The nanobody covers a helical face of its target, the Filamentation induced by cAMP protein Fic from Gammaproteobacteria, of which the sequence below may be a single domain. This face mixes acidic and polar side chains with small apolar patches. Structures here are modelled, and whether a replacement strengthens, weakens or maintains binding is also a computed judgement, not a measurement.

Target: MVESDGFDLTYFINNQLKFIHQAIHGLFDYVDKKQNEQSNALDLLSAYLADGKLNSRQAVIIQHAIKHPGAVYTIAGHKTPQNIAYATAKLDLERLAKLGLLQQSKRGRVFIFIAPNDLEQRIKEYQ
Starting nanobody: DVQLQASGGGSVQAGGSLRLSCVASQNISSFIAMGWYRQVPGSQRERVALIGRRGAVYAGSVEGRFTISRDNAKNSIYLQMNNLKPEDSAVYYCRAANRYAYWGQGTQVTVSS

Modelled complex:
Amino acid sequence: MVESDGFDLTYFINNQLKFIHQAIHGLFDYVDKKQNEQSNALDLLSAYLADGKLNSRQAVIIQHAIKHPGAVYTIAGHKTPQNIAYATAKLDLERLAKLGLLQQSKRGRVFIFIAPNDLEQRIKEYQ
Amino acid sequence: DVQLQASGGGSVQAGGSLRLSCVASQNISSFIAMGWYRQVPGSQRERVALIGRRGAVYAGSVEGRFTISRDNAKNSIYLQMNNLKPEDSAVYYCRAANRYAYWGQGTQVTVSS
């Protein structure tokens, strides 16, 4: 005579539901943490702008970069929307790279500036 | 473990003034940014003003009417709100940030026409 597999099946099902519940809560906690970290970085950026550690043109770039890891910026791409001289746009980007807030690289003969994947951490530690 | 206590909200007629206060449980010099956000029901919180170590930034809708300040001795920041308009009605939240970000409890501001 076989005793009920319902006892063992019920125990198994309850454990699976517990695992699924825990995984769902862990995912929501992770998403909430990432959104809060991005919001924190944006507040710190605003304070750095207020304190004159970055100019408004640079703040626009970094605000975009926080939201778009891996984004690529060029001197020409910065120059035109800001209606500034090429030399000014170059200095803005090169200074951001020297500060570690962008990564300077090359695409052919042209310098490019890349939003780092850990920009939020770099902003928290910028001093 | 960081606590921010906001106060000073209330009801006022259009054109009036209010002063919000936020007292921190730790030395406010440890924060890179402090400030005020506001929220109306059904909307996301919006930044009103933030103060760094030396300067401040304001939302365009409040610039010239609101002034944020800090008093390190009282461990507090303030928001002086002048020439209030009905669209300024919201719950106002204190914000502080360093490596981490913290919110205070809201204080209601209601501006009647």

Residues are numbered sequentially along each chain, not by an antibody scheme. In the starting model, binder I32 in CDR1 rests against target L44 and Y48. Binder L50 in CDR2 and framework Y37 sit against target D43, and framework R47 hydrogen-bonds to target S46. The CDR2 stretch R53 to G55 lines target D51, while V57 touches target A50. In CDR3, binder R95 forms a salt bridge with target D43 and a hydrogen bond to S39, R99 pairs with target E125, and A101 lies against target N40. This is the first working design.

The first mutant carries I to D at position 32, R to D at position 53 and G to N at position 55. Where these replacements are made, the binder's predicted affinity falls steeply, so the working design stays. The model finds no dependable placement for the mutant. Binder I32 had apolar contact with target L44 and Y48, while R53 and G55 made backbone hydrogen bonds to target D51. An acidic side chain at 53 probably repels D51, though the three replacements cannot be separated.

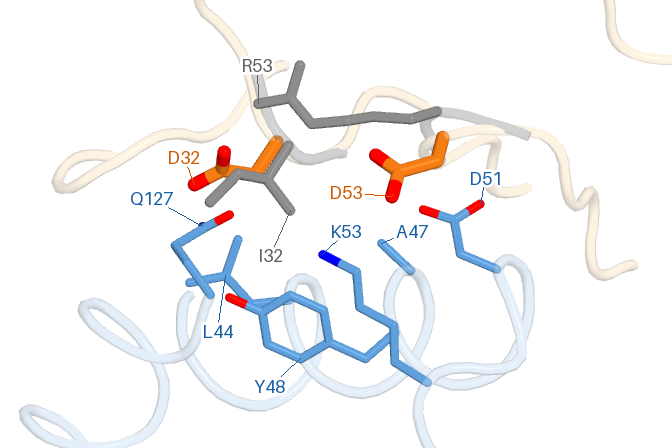
I32D and R53D near target residues L44, A47, Y48 and D51, with the old side chains gray, the new ones orange and the target blue. Only one of the repeated predictions is pictured each time, with dashes for its possible hydrogen bonds; a bond that most other predictions lack is treated as absent in the text.

The next mutant combines A to Q at position 33, G to E at position 55 and N to Y at position 98. Due to this set, the interaction is predicted to be badly undermined, and the working design is kept. Again no pose can be trusted. Binder A33 sat loosely by target D43 and A47, G55 gave a backbone hydrogen bond to target D51, and N98 lay near target N40 and L44. A negative E55 beside D51 is a likely problem, but not one this mutant isolates.

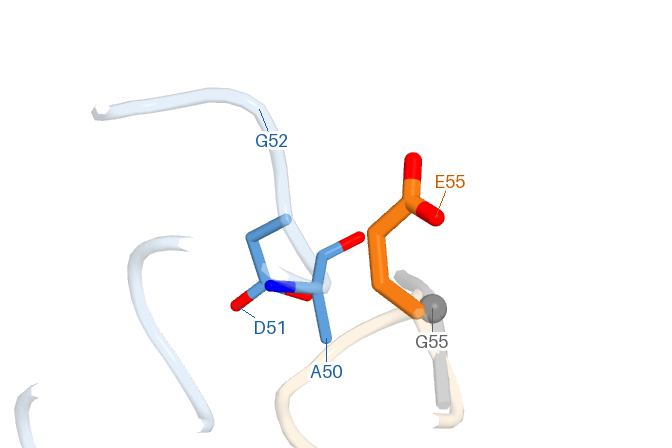
G55E beside target residues A50 and D51.

Then come R to K at positions 53 and 54, with N to G at position 98. The R53K, R54K, N98G variant's affinity probably rises above that of the working design, and all three replacements are carried forward. Both lysines keep backbone hydrogen bonds to target D51, although the side-chain bond from R54 to the D51 backbone is lost. G98 gains a backbone hydrogen bond to target N40. Binder R99 trades its contacts with target N40 and E125 for a backbone hydrogen bond to K124. Lysine keeps the positive charge that plausibly suits D51; which replacement matters most is unresolved.

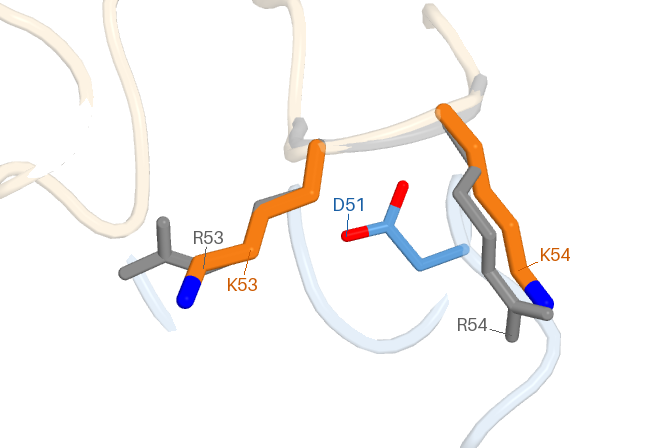
R53K and R54K beside target residue D51.

A single replacement follows, A to S at position 101 in CDR3. Where it is made, predicted affinity slips, and the working design is unchanged. S101 still lies against target N40, as A101 did, but adds no hydrogen bond. Elsewhere, binder R95 loses its bond to target S39 and R99 its backbone bond to K124. Those losses of polar contact may explain the decline.

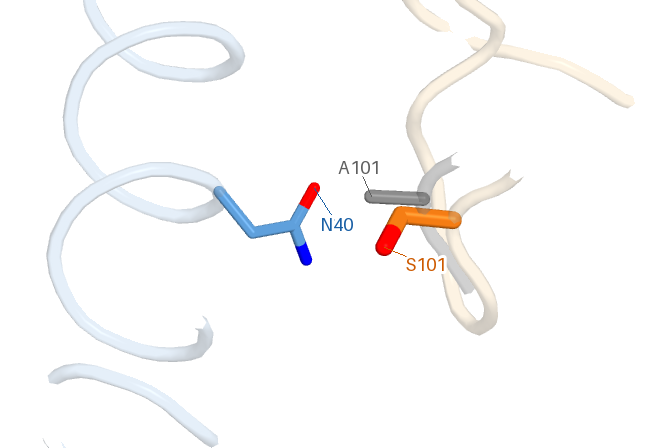
A101S beside target residue N40.

The next mutant has I to S at position 32, G to N at position 55 and A to V at position 56. Due to these replacements, the interaction is, by prediction, severely undermined; none is kept. S32 only grazes target L44 and A47, where I32 had firm contact with L44 and Y48. N55 keeps the backbone bond to target D51 and adds a hydrogen bond to the A50 backbone, yet V56 has no steady contact and neighboring V57 leaves A50. Small, polar serine probably covers the apolar patch poorly, though the effects remain combined.

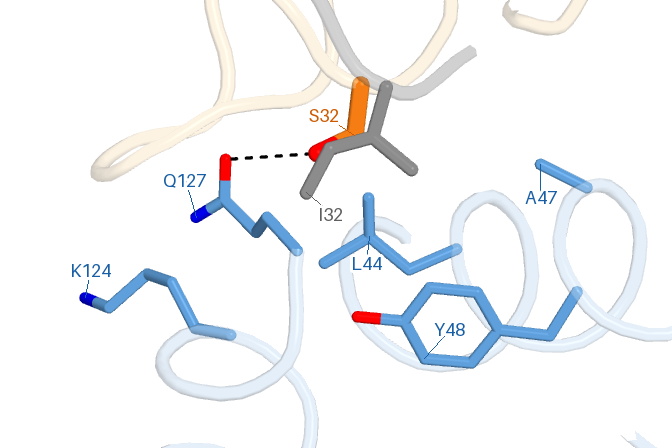
I32S near target residues L44, A47 and Y48.

Next are L to R at position 50, A to S at position 97 and Y to L at position 100. The L50R, A97S, Y100L variant's affinity probably sinks far below that of the working design, which stands. Binder L50 had rested on target D43, A97 had loose contact with N40, D43 and L44, and Y100 was near N40. The mutant's placement is unreliable. Opposite charges at R50 and D43 might have seemed favorable, so the contacts do not explain the loss.

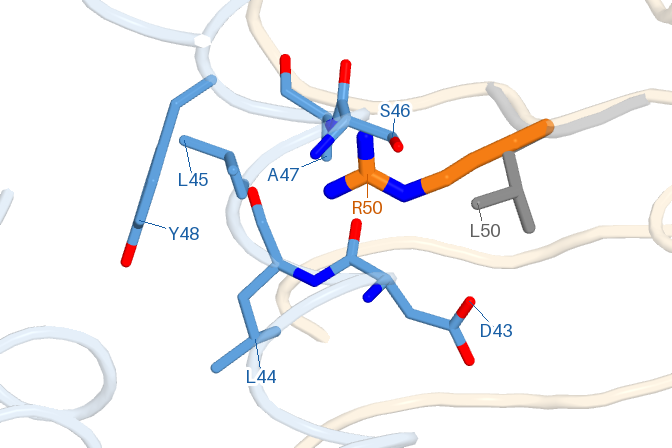
L50R near target residues D43, S46 and A47.

I to F at position 32 is now made alone. Where F replaces I, predicted affinity drops sharply, and I32 remains. Phenylalanine is also apolar, yet the contact with target L44 and Y48 gives way to an uncertain pose. The larger aromatic ring may be too bulky for this site.

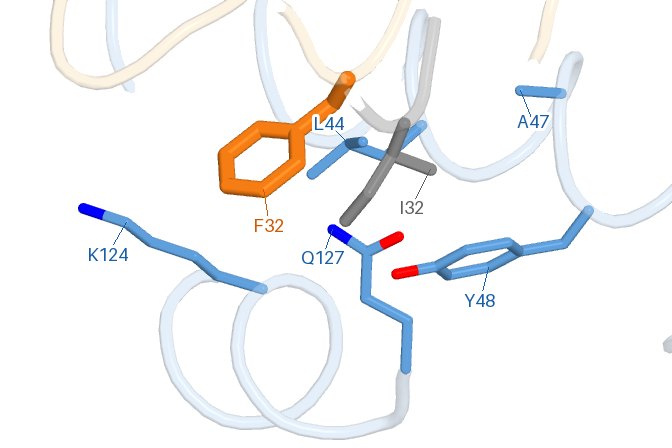
I32F near target residues L44, A47 and Y48.

Another CDR2 mutant carries G to H at positions 52 and 55, with V to M at position 57. Due to the three replacements, the interaction is expected to be heavily undermined, and the working design holds. G52 lay close to target A47 and D51, G55 made a backbone bond to D51, and V57 rested on A50. None of these contacts can be placed reliably now. Added bulk where there was glycine may crowd the helices, but the replacements are not separable.

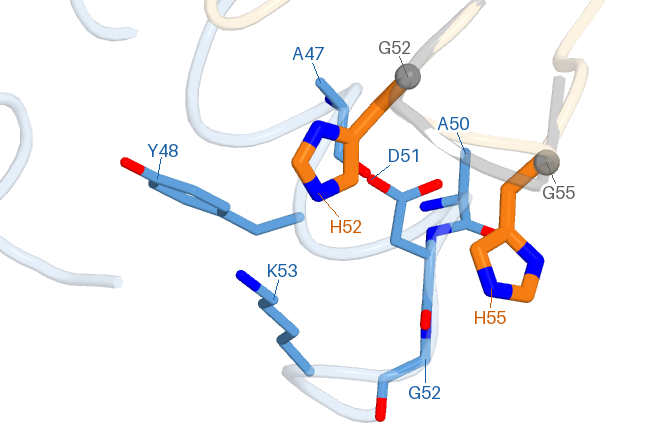
G52H and G55H near target residues A47, A50 and D51.

At the CDR3 tip, Y to R is made at position 100. The Y100R variant's affinity probably stays level with that of the working design, which is retained. Y100 had only a loose contact with target N40, and R100 has no steady one. There was probably little here to lose.

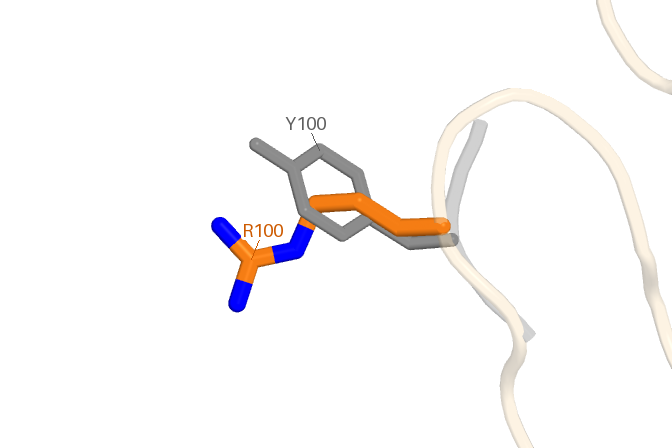
Y100R, with no target residue close enough to be drawn.

The following mutant has S to D at position 29, A to S at position 97 and A to S at position 101. Where the three are made together, predicted affinity climbs, and all are carried forward. D29, like S29, has no steady target contact. S97 gains a hydrogen bond to target N40; S101 gains one to N36 and still rests on N40. Binder L50 also reaches target S46 and A47, and R95 bonds to the N36 backbone, while V57 loses its packing on A50. Small hydroxyl groups probably suit this polar edge, but A101S alone was unfavorable, so the benefit belongs to the combination.

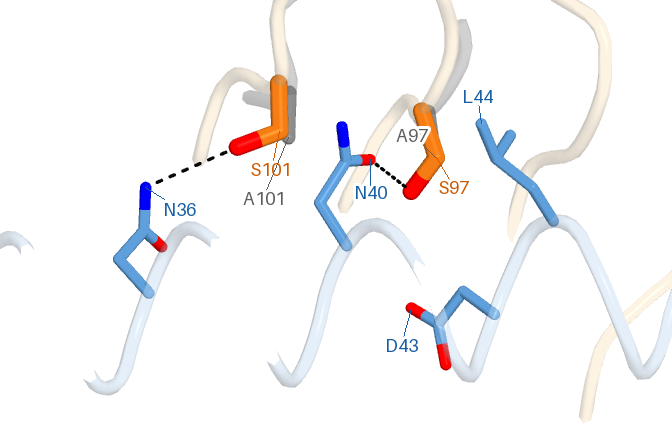
A97S and A101S near target residues N36, N40 and D43.

V to Q at position 57 is tried next. Due to this replacement, the interaction is predicted to be essentially undisturbed, and V57 stays. Q57 settles more firmly on target S46 and A50, and binder I32 reaches target Q127, but S97 loses its hydrogen bond to N40. These changes may roughly offset each other.

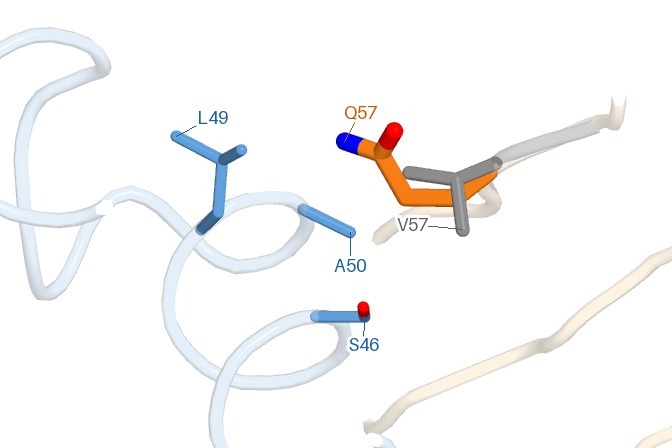
V57Q near target residues S46 and A50.

Position 100 now takes Y to L. The Y100L variant's affinity probably stays level with that of the working design, so Y100 remains. Leucine keeps the same loose contact with target N40. As with R100, the side chain here seems to matter little.

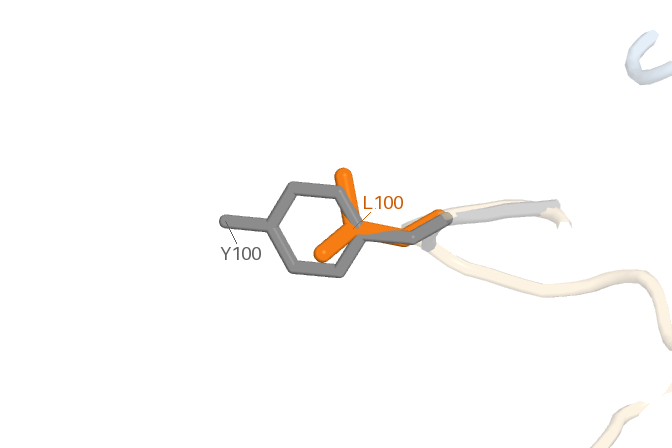
Y100L, with no target residue close enough to be drawn.

The next mutant joins G to V at position 52, V to N at position 57 and R to D at position 95. Where these are made, predicted affinity plunges, and none is adopted. R95 had been a hub, with a salt bridge to target D43 and hydrogen bonds to N36 and S39. The mutant has no trustworthy pose. Reversing the charge opposite D43 is a likely cause, although V52 and N57 could also contribute.

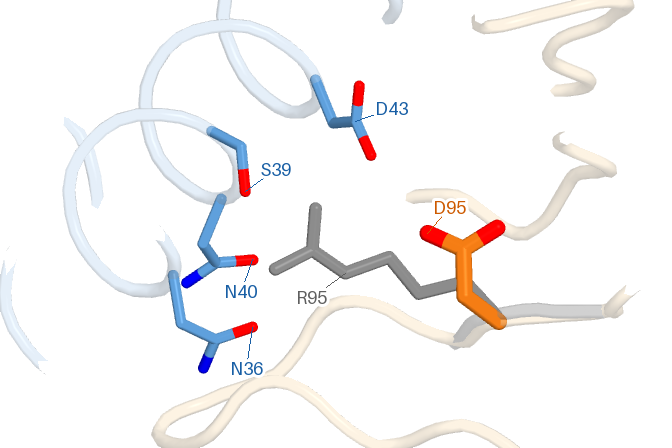
R95D near target residues N36, S39, N40 and D43.

L to S is made alone at position 50. Due to it, the interaction is, in the model, strongly undermined, and L50 is kept. Leucine touched target D43, S46 and A47; with serine, the pose is no longer dependable. Losing apolar bulk beside A47 probably hurts.

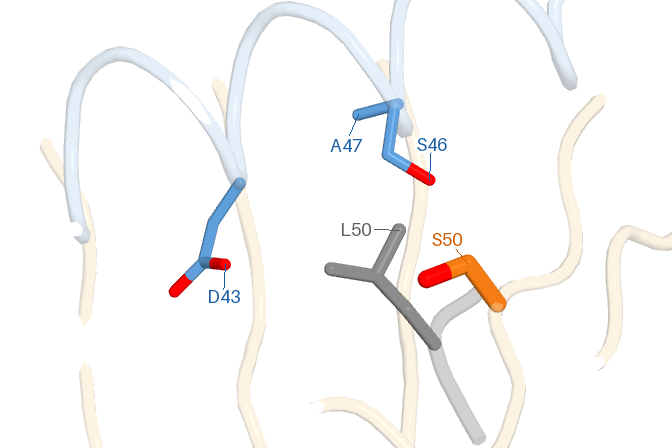
L50S near target residues D43, S46 and A47.

K to R at position 53, Y to W at position 100 and S to T at position 101 come together next. The K53R, Y100W, S101T variant's affinity probably sinks far below that of the working design, which is unchanged. R53 keeps the backbone bond to target D51, and W100 has no steady contact. T101 bonds to target N40 instead of N36 and no longer rests on N40. Binder R95 loses its N36 bonds, and L50 leaves S46. Threonine's extra bulk may disturb this edge, but the three effects cannot be divided.

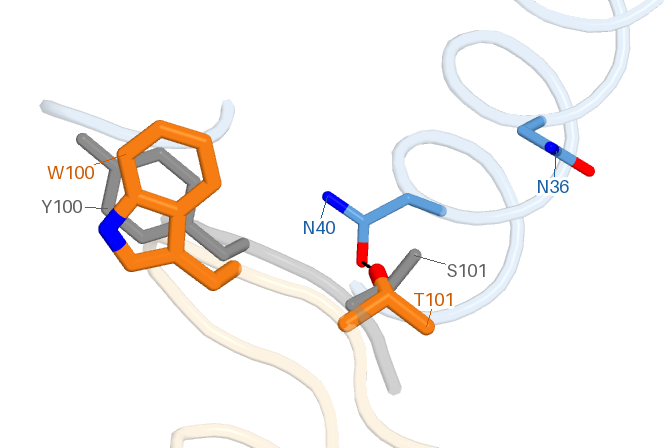
Y100W and S101T near target residues N36 and N40.

The next mutant has I to F at position 32, S to Q at position 97 and Y to P at position 100. Where the set is made, predicted affinity falls heavily, and the working design stays. I32 had touched target L44 and Y48, S97 had bonded to N40, and Y100 had sat near it; no pose is now reliable. F32 was similarly unfavorable alone, so its size may suffice to explain this, leaving Q97 and P100 unjudged.

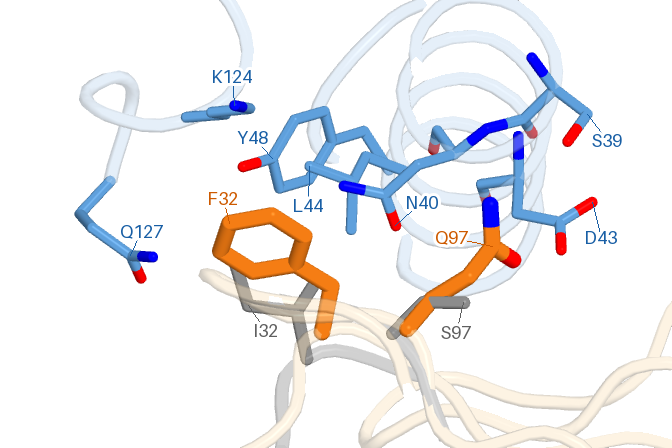
I32F and S97Q near target residues N40, D43, L44 and Y48.

G to A is made alone at position 52. Due to this replacement, the interaction is predicted to be reinforced, and A52 is carried forward. G52 was only near target A47 and D51, whereas A52 rests directly on A47. Binder G55 loses its backbone bond to D51, and S97 its bond to N40. The small apolar contact probably outweighs those losses.

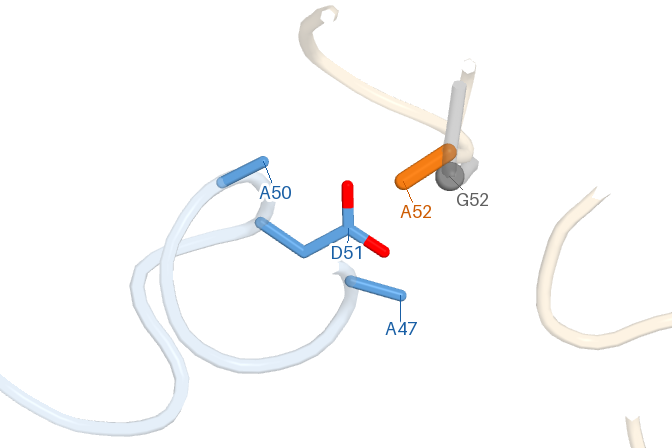
G52A near target residues A47, A50 and D51.

Another mutant has K to N at position 53, R to W at position 95 and S to D at position 97. The K53N, R95W, S97D variant's affinity probably sinks far below that of the working design, and none is adopted. K53 had lined target D51, R95 had bridged to D43 and bonded to N36 and S39, and S97 had bonded to D43. The pose is now unreliable. Removing two positive charges and adding a negative one probably suits this acidic surface badly, though no single replacement can be blamed.

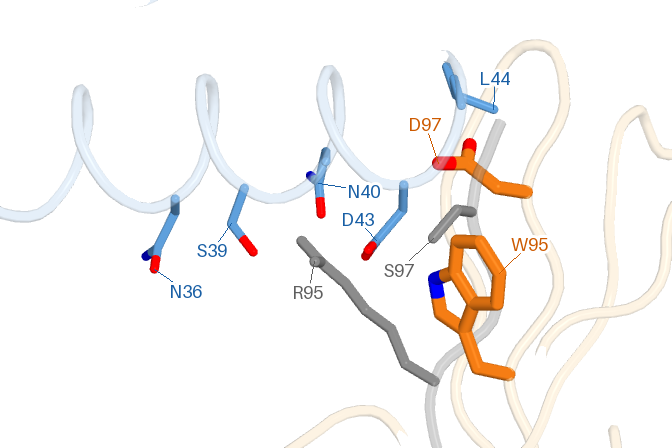
R95W and S97D near target residues N36, S39, N40 and D43.

The overall best is therefore the working design with A52, predicted to bind far better than the starting nanobody, through an interface modelled with moderate confidence.

Final nanobody: DVQLQASGGGSVQAGGSLRLSCVASQNIDSFIAMGWYRQVPGSQRERVALIAKKGAVYAGSVEGRFTISRDNAKNSIYLQMNNLKPEDSAVYYCRASGRYSYWGQGTQVTVSS

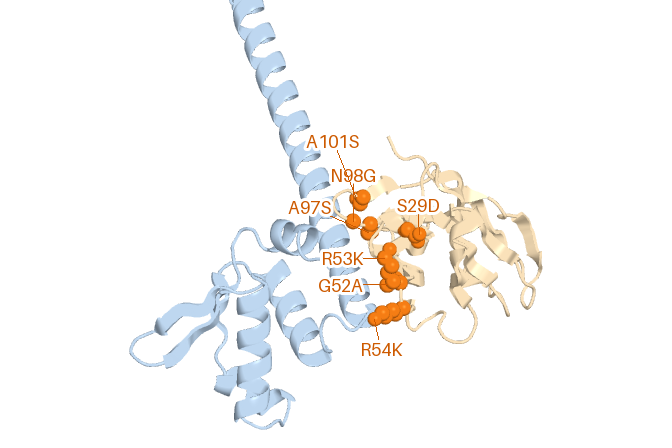
The whole final complex, with the target pale blue, the binder pale orange and the side chains that differ from the start shown as orange spheres.

What this target wants, as far as the predictions show, is a compact apolar center framed by positive charge. They favor isoleucine at binder position 32, against target L44 and Y48: phenylalanine fails alone, and serine and aspartate fail in company. They favor leucine at 50, since serine alone is costly. Alanine suits 52, against target A47; histidine and valine there appear only in losing combinations.

Around target D43 and D51, keep arginine at 95 and lysine at 53 and 54, and avoid acidic replacements, remembering that those tested came with others. Framework Y37 and R47 also contact D43 but are untested. Glycine at 55 is the cautious choice, because N, E and H all sit in losing sets. Serines at 97 and 101 work in the final context, with glycine at 98, but S101 alone did not help earlier. Position 100 tolerates arginine or leucine, and 57 accepts glutamine, so neither looks like a place to seek large gains.